Mutating a nanobody against a HicB family antitoxin

The target was a type II toxin-antitoxin system HicB family antitoxin from a candidate division KSB1 bacterium.

Target sequence: MKLLTKEKDTAIFVPEKKMDVVVFRDDDQYTAYCPDLDLATAQDSPEAAIEDIILAIREYVEDYMKNFETYSKSPNRKQHLPLIQHIVSLKDDWELREIIEVRYGDIYIRSV

Starting nanobody (the binder), numbered sequentially: QVQLQESGGGLVQTGGSLRLSCKASGRTFSSRAMAWSRQAPGKQREFVASITPDGSYAYYSGSVKGRFTVSRDNAKETVYLQMNDLKPEDSAVYYCAANRGRAMPRSVDNYDYWGRGTQVTVSS

Computed backbone of the complex, before any changes:
């Protein structure tokens, strides 16, 4: 939890975000991308793309646990395990959404 | 469990066209995101294109966008890459890839199944 503000005898705390979902327009479609798990989905609207990436995250987590030996030893996917375990510990869809920060705009990749 | 076999590569002149095919064998083709990647000698493998399980949405690298078109025929368990306006820089071994699930990884290395590749050579 992150302290947002404090006034007199009260304080407001907000959840700390654990995952990013970037939503951007790509031609006549919208992409939702989760860089933490390297997953992307596309739909006709930003709202639908967000819903689809959430489903894709849940599908991936389930598949990861079902094929644990394969994924946890993969050079490409073993680093996802701490986040996978955290998502598995969540009670419901609401708690999953609490850890997601949605950002709008194009991603920028550069060499330095 | 999933086997991928690319075909359609060959030698072509600059400005020419080729169509690659990738025949999949195994279960649940229509539930999988598919992709094409390529690797030129001395270079790292790079992403080319990806396509959603139902074929409705596609992504392209900036270097091929507007020239290449990815498509799929789920009844034939085949994914295609139509390559137009080919350039010498497009010369590479082209690989078909499949994810276990519906989402398309943006990293070329995060696809689960890979074909053996087909050579495309574009001459000046």
């Amino acid at each position: 939890m992150k302290l947002l503000t404090k006034e007199k005898d009260t304080a407001i705390f907000v959840p700390e975000k654990k995952m990013d979902v970037v939503v951007f327009r790509d031609d006549d479609q919208y992409t939702a991308y989760c860089p933490d798990l390297d997953l992307a989905t596309a739909q006709d609207s930003p709202e639908a793309a967000i819903e689809d990436i959430i489903l894709a995250i849940r599908e991936y987590v389930e598949d990861y646990m079902k094929n644990f030996e394969t994924y946890s030893k993969s050079p490409n996917r073993k680093q996802h395990l701490p986040l996978i375990q955290h998502i598995v510990s969540l009670k419901d869809d609401w708690e999953l959404r609490e850890i997601i920060e949605v950002r709008y705009g194009d991603i920028y990749i550069r060499s330095v | 469990q999933v086997q991928l076999q690319e075909s359609g590569g060959g030698l072509v002149q600059t400005g020419g066209s080729l169509r690659l095919s990738c025949k999949a064998s195994g279960r649940t083709f229509s539930s999988r995101a598919m992709a094409w990647s390529r690797q030129a000698p001395g270079k790292q493998r790079e992403f080319v294109a990806s396509i959603t399980p139902d074929g409705s949405y596609a992504y392209y690298s900036g270097s091929v966008k507007g020239r290449f078109t990815v498509s799929r025929d789920n009844a034939k368990e085949t994914v295609y890459l139509q390559m137009n306006d080919l350039k010498p820089e497009d010369s590479a071994v082209y690989y078909c890839a499949a994810n276990r699930g519906r989402a398309m990884p943006r990293s070329v290395d995060n696809y689960d199944y890979w074909g053996r590749g087909t050579q495309v050579t574009v001459s000046s």

All structures and binding outcomes described here were predicted by computation, and none was measured in an experiment.

1. Mutating Asn99 to Asp in the binder's CDR3 loop gave a predicted loss. Asn99 had donated or accepted a hydrogen bond with target Arg77. A carboxylate might seem a good partner for arginine, but the variant could not be placed reliably on the target, so the cause remained unclear. The starting design was retained.

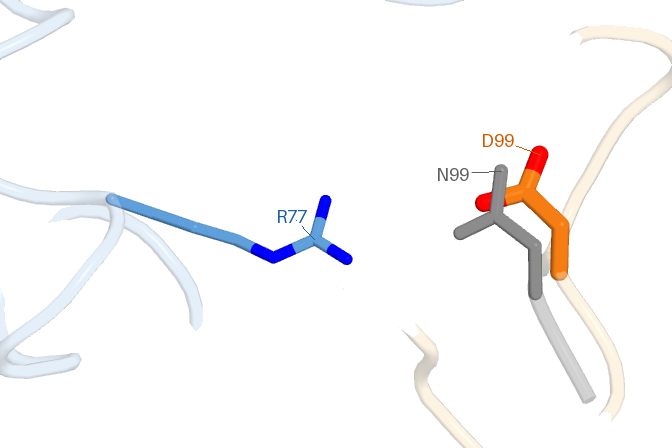
Asn99 to Asp beside target Arg77, with the old side chain in gray, the new one in orange and the target in blue. Only one of the repeated predictions is pictured each time, with dashes for its possible hydrogen bonds; the text follows the consensus of the predictions, so the two can differ.

2. Gly101 to Asn, in CDR3, left predicted binding about the same. Glycine had grazed target Glu59, and asparagine only brushed Glu59, Tyr60 and Asp63 on that helix. New contacts elsewhere, including binder Arg100 against target Asp63, brought no net benefit, and Gly101 stayed.

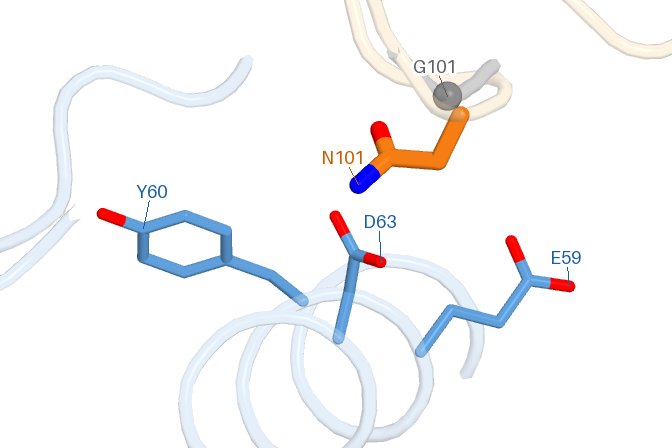
Gly101 to Asn, with target Glu59, Tyr60 and Asp63.

3. Pro105 to Arg, in CDR3, was favored by the calculation. Proline had made scant contact with target Asp38 and Arg77. Arginine hydrogen-bonded to the backbone of target Leu37 and Asp38 and lay against Asp38 and Leu39. These additions apparently outweighed both the nearby positive charge of target Arg77 and the loss of binder Tyr59's hydrogen bonds to target Thr31 and Thr41. This variant became the best design so far.

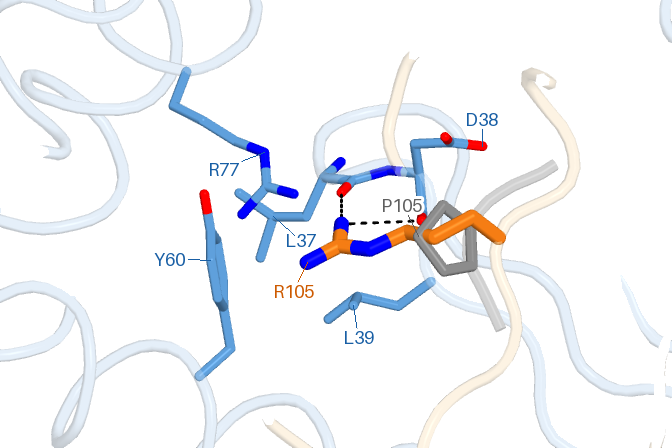
Pro105 to Arg, with target Leu37, Asp38, Leu39, Tyr60 and Arg77.

4. With Arg105 in place, Gly101 to Ser weakened the modelled interaction. Serine found no lasting contact to replace glycine's light touch on target Glu59. Next door, binder Arg102 exchanged its backbone hydrogen bond to that glutamate for a salt bridge, suggesting that the loop had shifted unprofitably. The mutation was dropped.

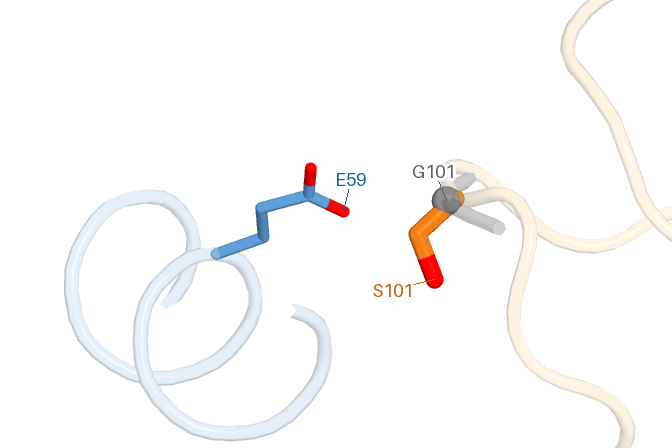
Gly101 to Ser beside target Glu59.

5. In CDR2, Ala58 to Ser had a neutral predicted effect. Both residues hydrogen-bonded to target Gln29 through their backbone, which probably explained why the side chain mattered little. Binder Tyr59 gained a contact with target Asp26, but the best design so far was unchanged.

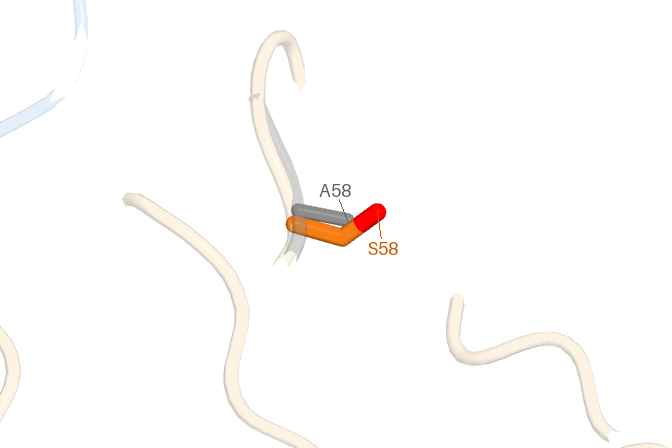
Ala58 to Ser, with no target residue near enough to be drawn.

6. Met104 to Tyr, in CDR3, produced a large predicted loss. Met104 had formed a backbone-to-backbone hydrogen bond with target Ala40 and rested against Ala40 and Thr41 on that strand. With tyrosine, no dependable binding arrangement emerged. Its rigid ring and hydroxyl may have been hard to accommodate so close to the strand, and methionine was kept.

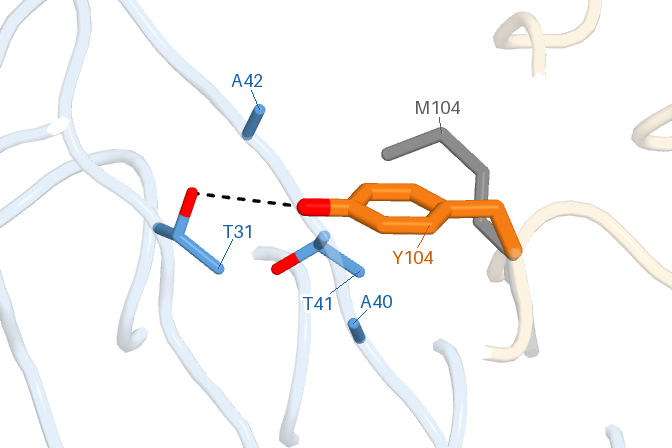
Met104 to Tyr, with target Thr31, Ala40, Thr41 and Ala42.

7. Gly101 to Leu brought a predicted gain. Where glycine had hardly reached the target helix, leucine packed against its Tyr60 and Asp63. Binder Arg102 made the same exchange at target Glu59 as in the serine variant, so that salt bridge was unlikely to be the explanation. More plausibly, a sizeable nonpolar side chain covered a surface that serine and asparagine could not. Leu101 joined Arg105 in the best design so far.

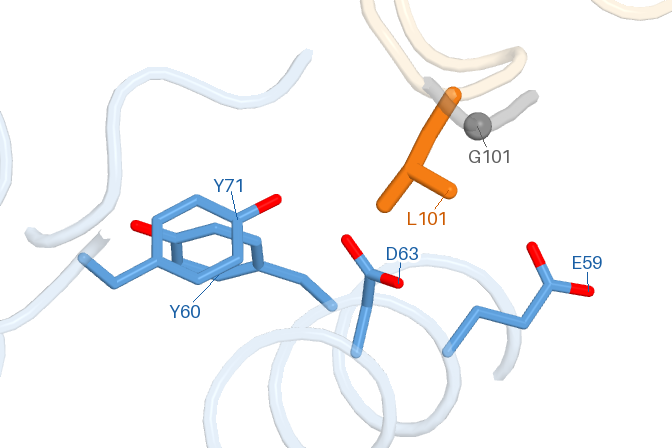
Gly101 to Leu, with target Glu59, Tyr60, Asp63 and Tyr71.

8. Changing Leu101 to Ile made no appreciable difference to the prediction. Isoleucine met the same target residues, Tyr60 and Asp63, consistent with a site that valued nonpolar bulk over a particular branching pattern. Binder Arg100 lost its hydrogen bond to target Tyr71 while picking up contact with target Asn67. Leucine remained.

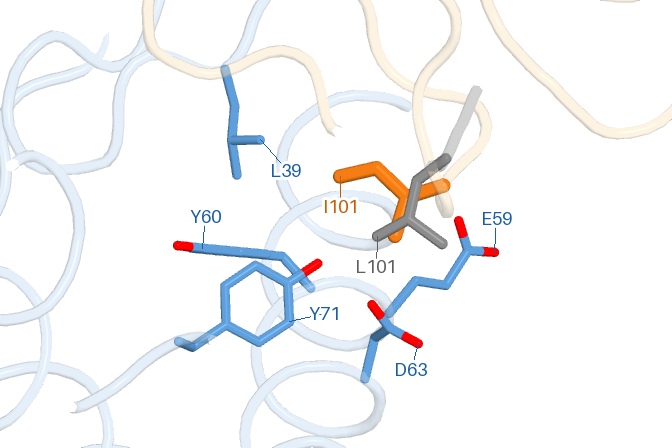
Leu101 to Ile, with target Leu39, Glu59, Tyr60, Asp63 and Tyr71.

9. Asn110 to Arg, in CDR3, was strongly disfavored by the calculation. Asn110 had linked two parts of the target, lying against and hydrogen-bonding to Asp38 while its backbone bonded to Arg77. The variant had no trustworthy placement and was discarded. Arginine might have complemented the aspartate's charge, but was perhaps too long for a site suited to a compact amide.

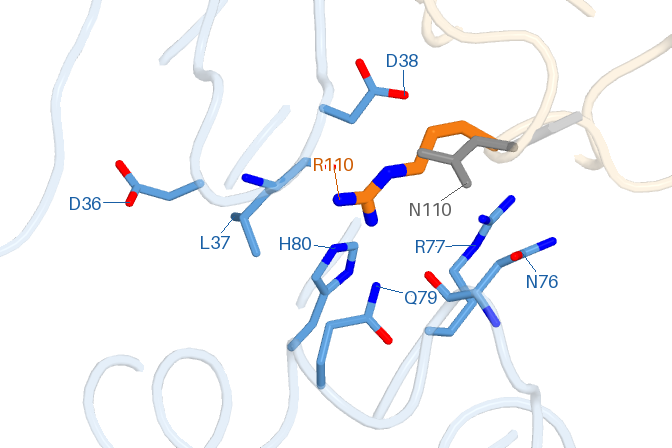
Asn110 to Arg, overlaid on the earlier design's pose, with target residues including Asp38, Asn76 and Arg77.

10. For Arg106 to Asp, in CDR3, the predicted effect was strongly negative. Arginine had stretched across target Phe24, Tyr33 and Ile109. Aspartate preserved the backbone hydrogen bond to target Asp38 but, of those three, reached only Tyr33. A short, charged side chain was probably a poor cover for this largely nonpolar patch, and the mutation was not kept.

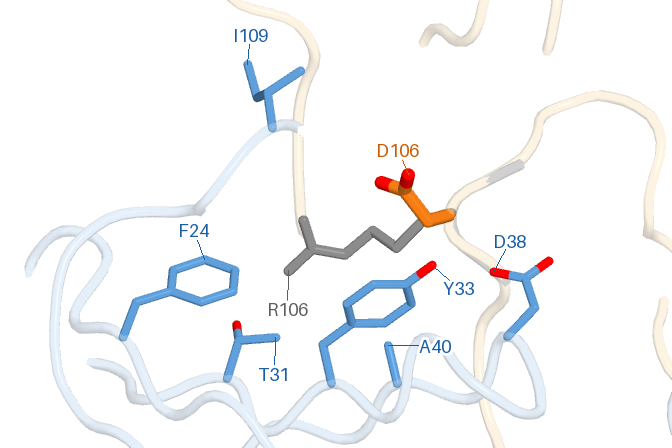
Arg106 to Asp, with target Phe24, Thr31, Tyr33, Asp38, Ala40 and Ile109.

11. After the CDR3 mutation Arg100 to Leu, the modelled interaction got weaker. Arginine had made a salt bridge with target Asp63 and hydrogen bonds to target Asn67 and Tyr71. Leucine, whose side chain can form neither, merely leaned on Tyr71. Binder Asp109 and Asn110 also lost their backbone hydrogen bonds to target Asn76 and Arg77. Unlike its neighbor at 101, this position seemed to need polar chemistry, and Arg100 stayed.

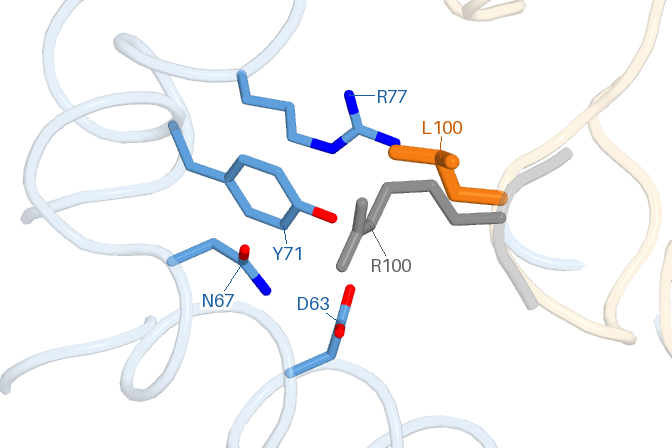
Arg100 to Leu, with target Asp63, Asn67, Tyr71 and Arg77.

12. Asn110 to Lys led to a large predicted loss. Asparagine's hydrogen bonds to target Asp38 and Arg77 gave way to a complex too uncertain to interpret. As with arginine, a long, positive side chain seemed a poor substitute for the amide, and the variant was set aside.

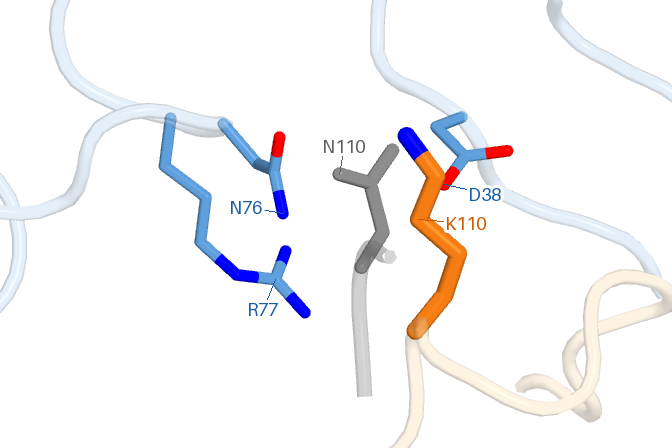
Asn110 to Lys, with target Asp38, Asn76 and Arg77.

13. Ala103 to Leu, in CDR3, made the modelled interaction much weaker. Alanine had only skimmed target Leu39, Ala40 and Ala56, yet the leucine variant found no convincing fit. Light contact need not mean spare room: the methyl group may have occupied a narrow gap between the target's strand and helix. Alanine was retained.

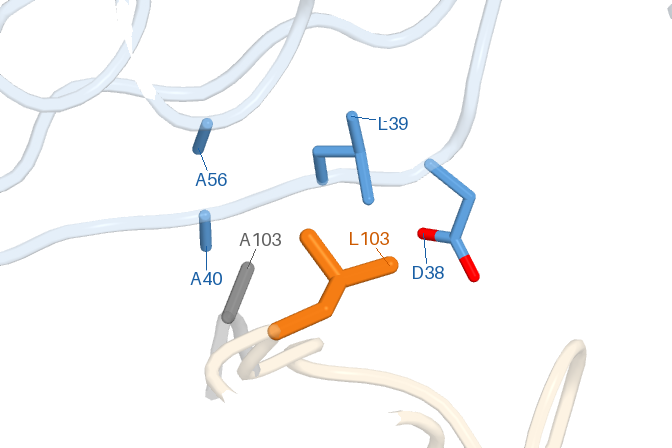
Ala103 to Leu, overlaid on the earlier design's pose, with target Asp38, Leu39, Ala40 and Ala56.

14. Met104 to Phe was neither favored nor disfavored by the calculation. Phenylalanine maintained the backbone pairing with target Ala40 and added packing against Ala40 and Thr41, without displacing methionine from the best design so far. Tolerance of this ring hinted that tyrosine's hydroxyl had been the earlier difficulty, although tyrosine had been tested before Leu101 was present.

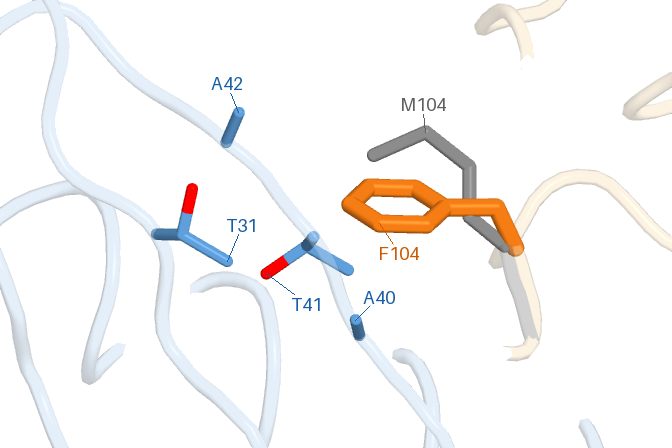
Met104 to Phe, with target Thr31, Ala40, Thr41 and Ala42.

15. The predicted effect of Asn110 to Asp was sharply negative. Again no reliable complex was obtained, although the side chain had hardly changed in size. Aspartate lacks the amide's hydrogen-bond donor and would probably have been repelled by target Asp38. Taken together, the three replacements suggested a need for a compact, neutral donor, and Asn110 stayed.

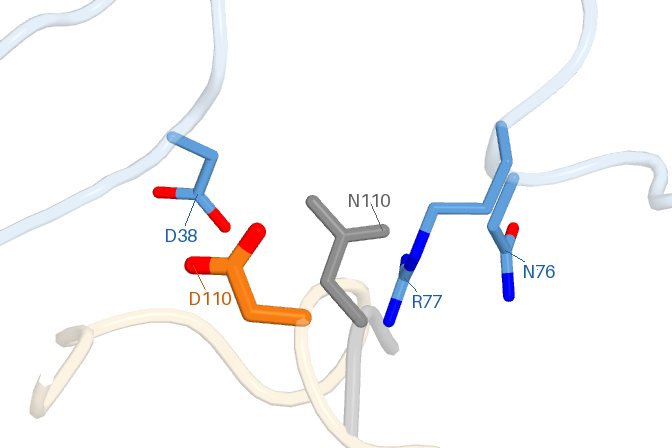
Asn110 to Asp, overlaid on the earlier design's pose, with target Asp38, Asn76 and Arg77.

16. Arg105 to Phe caused a large predicted loss. The ring contacted target Asp38, Leu39 and Arg77 and removed the close approach of two positive charges, but the hydrogen bonds to the backbone of target Leu37 and Asp38 disappeared. Those bonds appeared to be worth more than nonpolar contact or relief from repulsion, and Arg105 was kept.

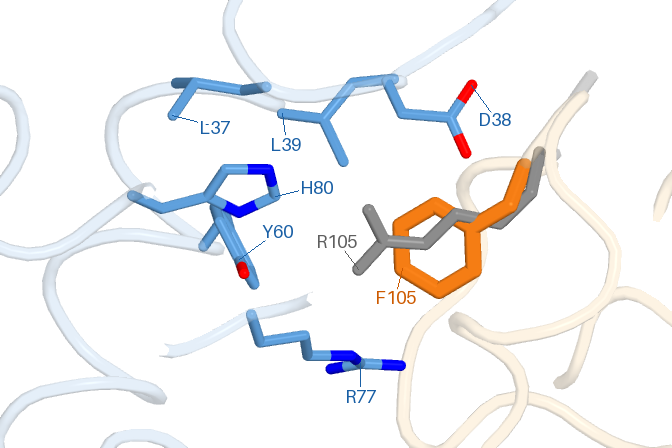
Arg105 to Phe, with target Leu37, Asp38, Leu39, Tyr60, Arg77 and His80.

17. With Arg106 to Phe, the modelled interaction got stronger. Phenylalanine kept the backbone hydrogen bond to target Asp38 and the contacts with target Tyr33 and Ile109. It gave up target Phe24 but reached Thr31, Ala40 and Ile107. In the binder's framework, Gln44 and Phe47 also came against target Val112 and Ile109, respectively. An aromatic ring probably suited this nonpolar patch better than either charged residue had. The variant became the best design so far.

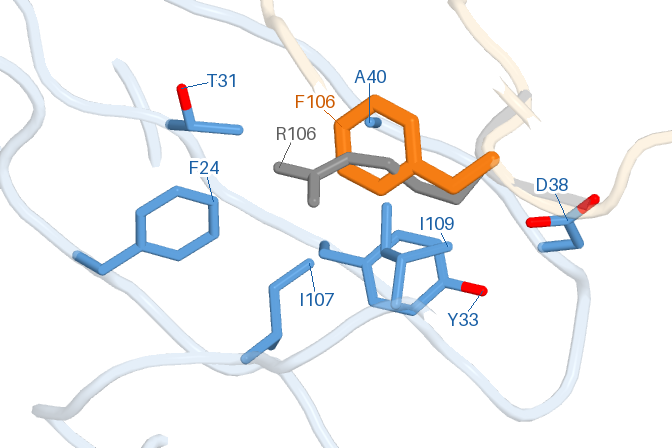
Arg106 to Phe, with target Phe24, Thr31, Tyr33, Asp38, Ala40, Ile107 and Ile109.

18. Met104 to Phe, repeated with Phe106 present, gave a predicted loss. Both residues at 104 paired with the backbone of target Ala40 and packed against it, so the ring now added no new partner, while binder Ala103 lost its packing against target Leu39. Phe106 also touched Ala40 and may have left less room for a second ring, making a formerly neutral mutation costly. Met104 was retained.

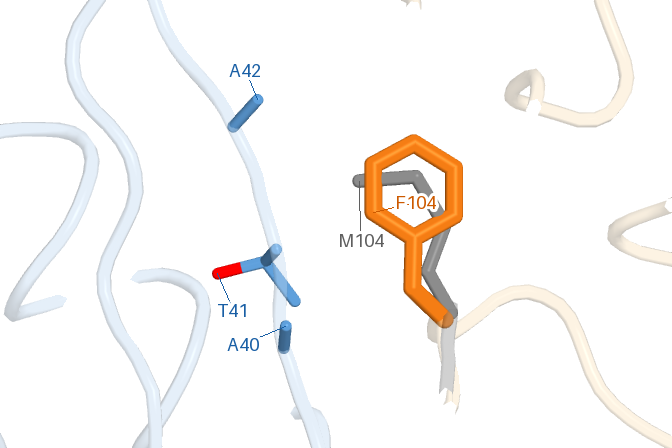
Met104 to Phe, with target Ala40, Thr41 and Ala42.

The best design overall combined Gly101 to Leu, Pro105 to Arg and Arg106 to Phe. It showed a large predicted gain over the starting nanobody, and its interface was modelled with confidence.

Final sequence: QVQLQESGGGLVQTGGSLRLSCKASGRTFSSRAMAWSRQAPGKQREFVASITPDGSYAYYSGSVKGRFTVSRDNAKETVYLQMNDLKPEDSAVYYCAANRLRAMRFSVDNYDYWGRGTQVTVSS

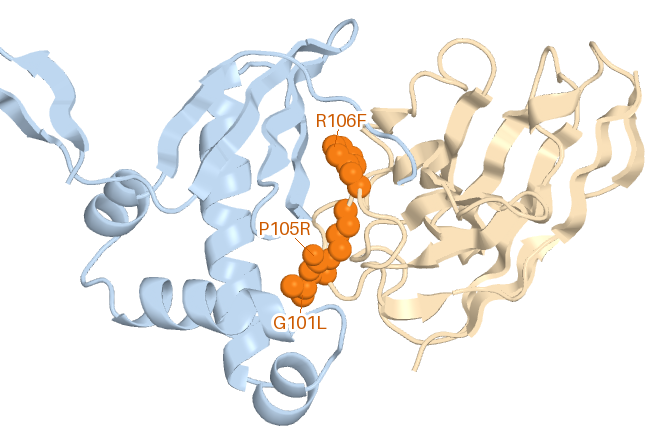
The final complex, with the target in pale blue, the binder in pale orange and the side chains that differ from the start as orange spheres.

Against this target, the predictions favored an interface carried mainly by CDR3, whose backbone hydrogen-bonded to target Asp38, Ala40, Asn76 and Arg77. Two binder positions benefited from nonpolar side chains: leucine or isoleucine at 101, against the target helix at Tyr60 and Asp63, and phenylalanine at 106, on the target patch around Tyr33, Ala40, Ile107 and Ile109.

Elsewhere the calculation preferred specific polar groups: Arg100 for target Asp63, Asn67 and Tyr71, Arg105 for the target backbone at Leu37 and Asp38, and Asn110 for target Asp38. It also favored keeping Asn99, a small Ala103 and a flexible Met104. Binder Tyr57 and Tyr59 supplied further packing, and binder Lys65, Arg102 and Asp112 formed salt bridges, although no mutation tested their importance.

The predictions argued against a charge of either sign at binder position 110, aspartate at 99 or 106, serine at 101, added bulk at 103, and nonpolar replacements for the arginines at 100 and 105. Aromatic rings at 104 were neutral at best. Larger side chains were favored where they added packing or hydrogen bonds suited to the neighboring target surface and left the loop's backbone bonds to the target strand intact.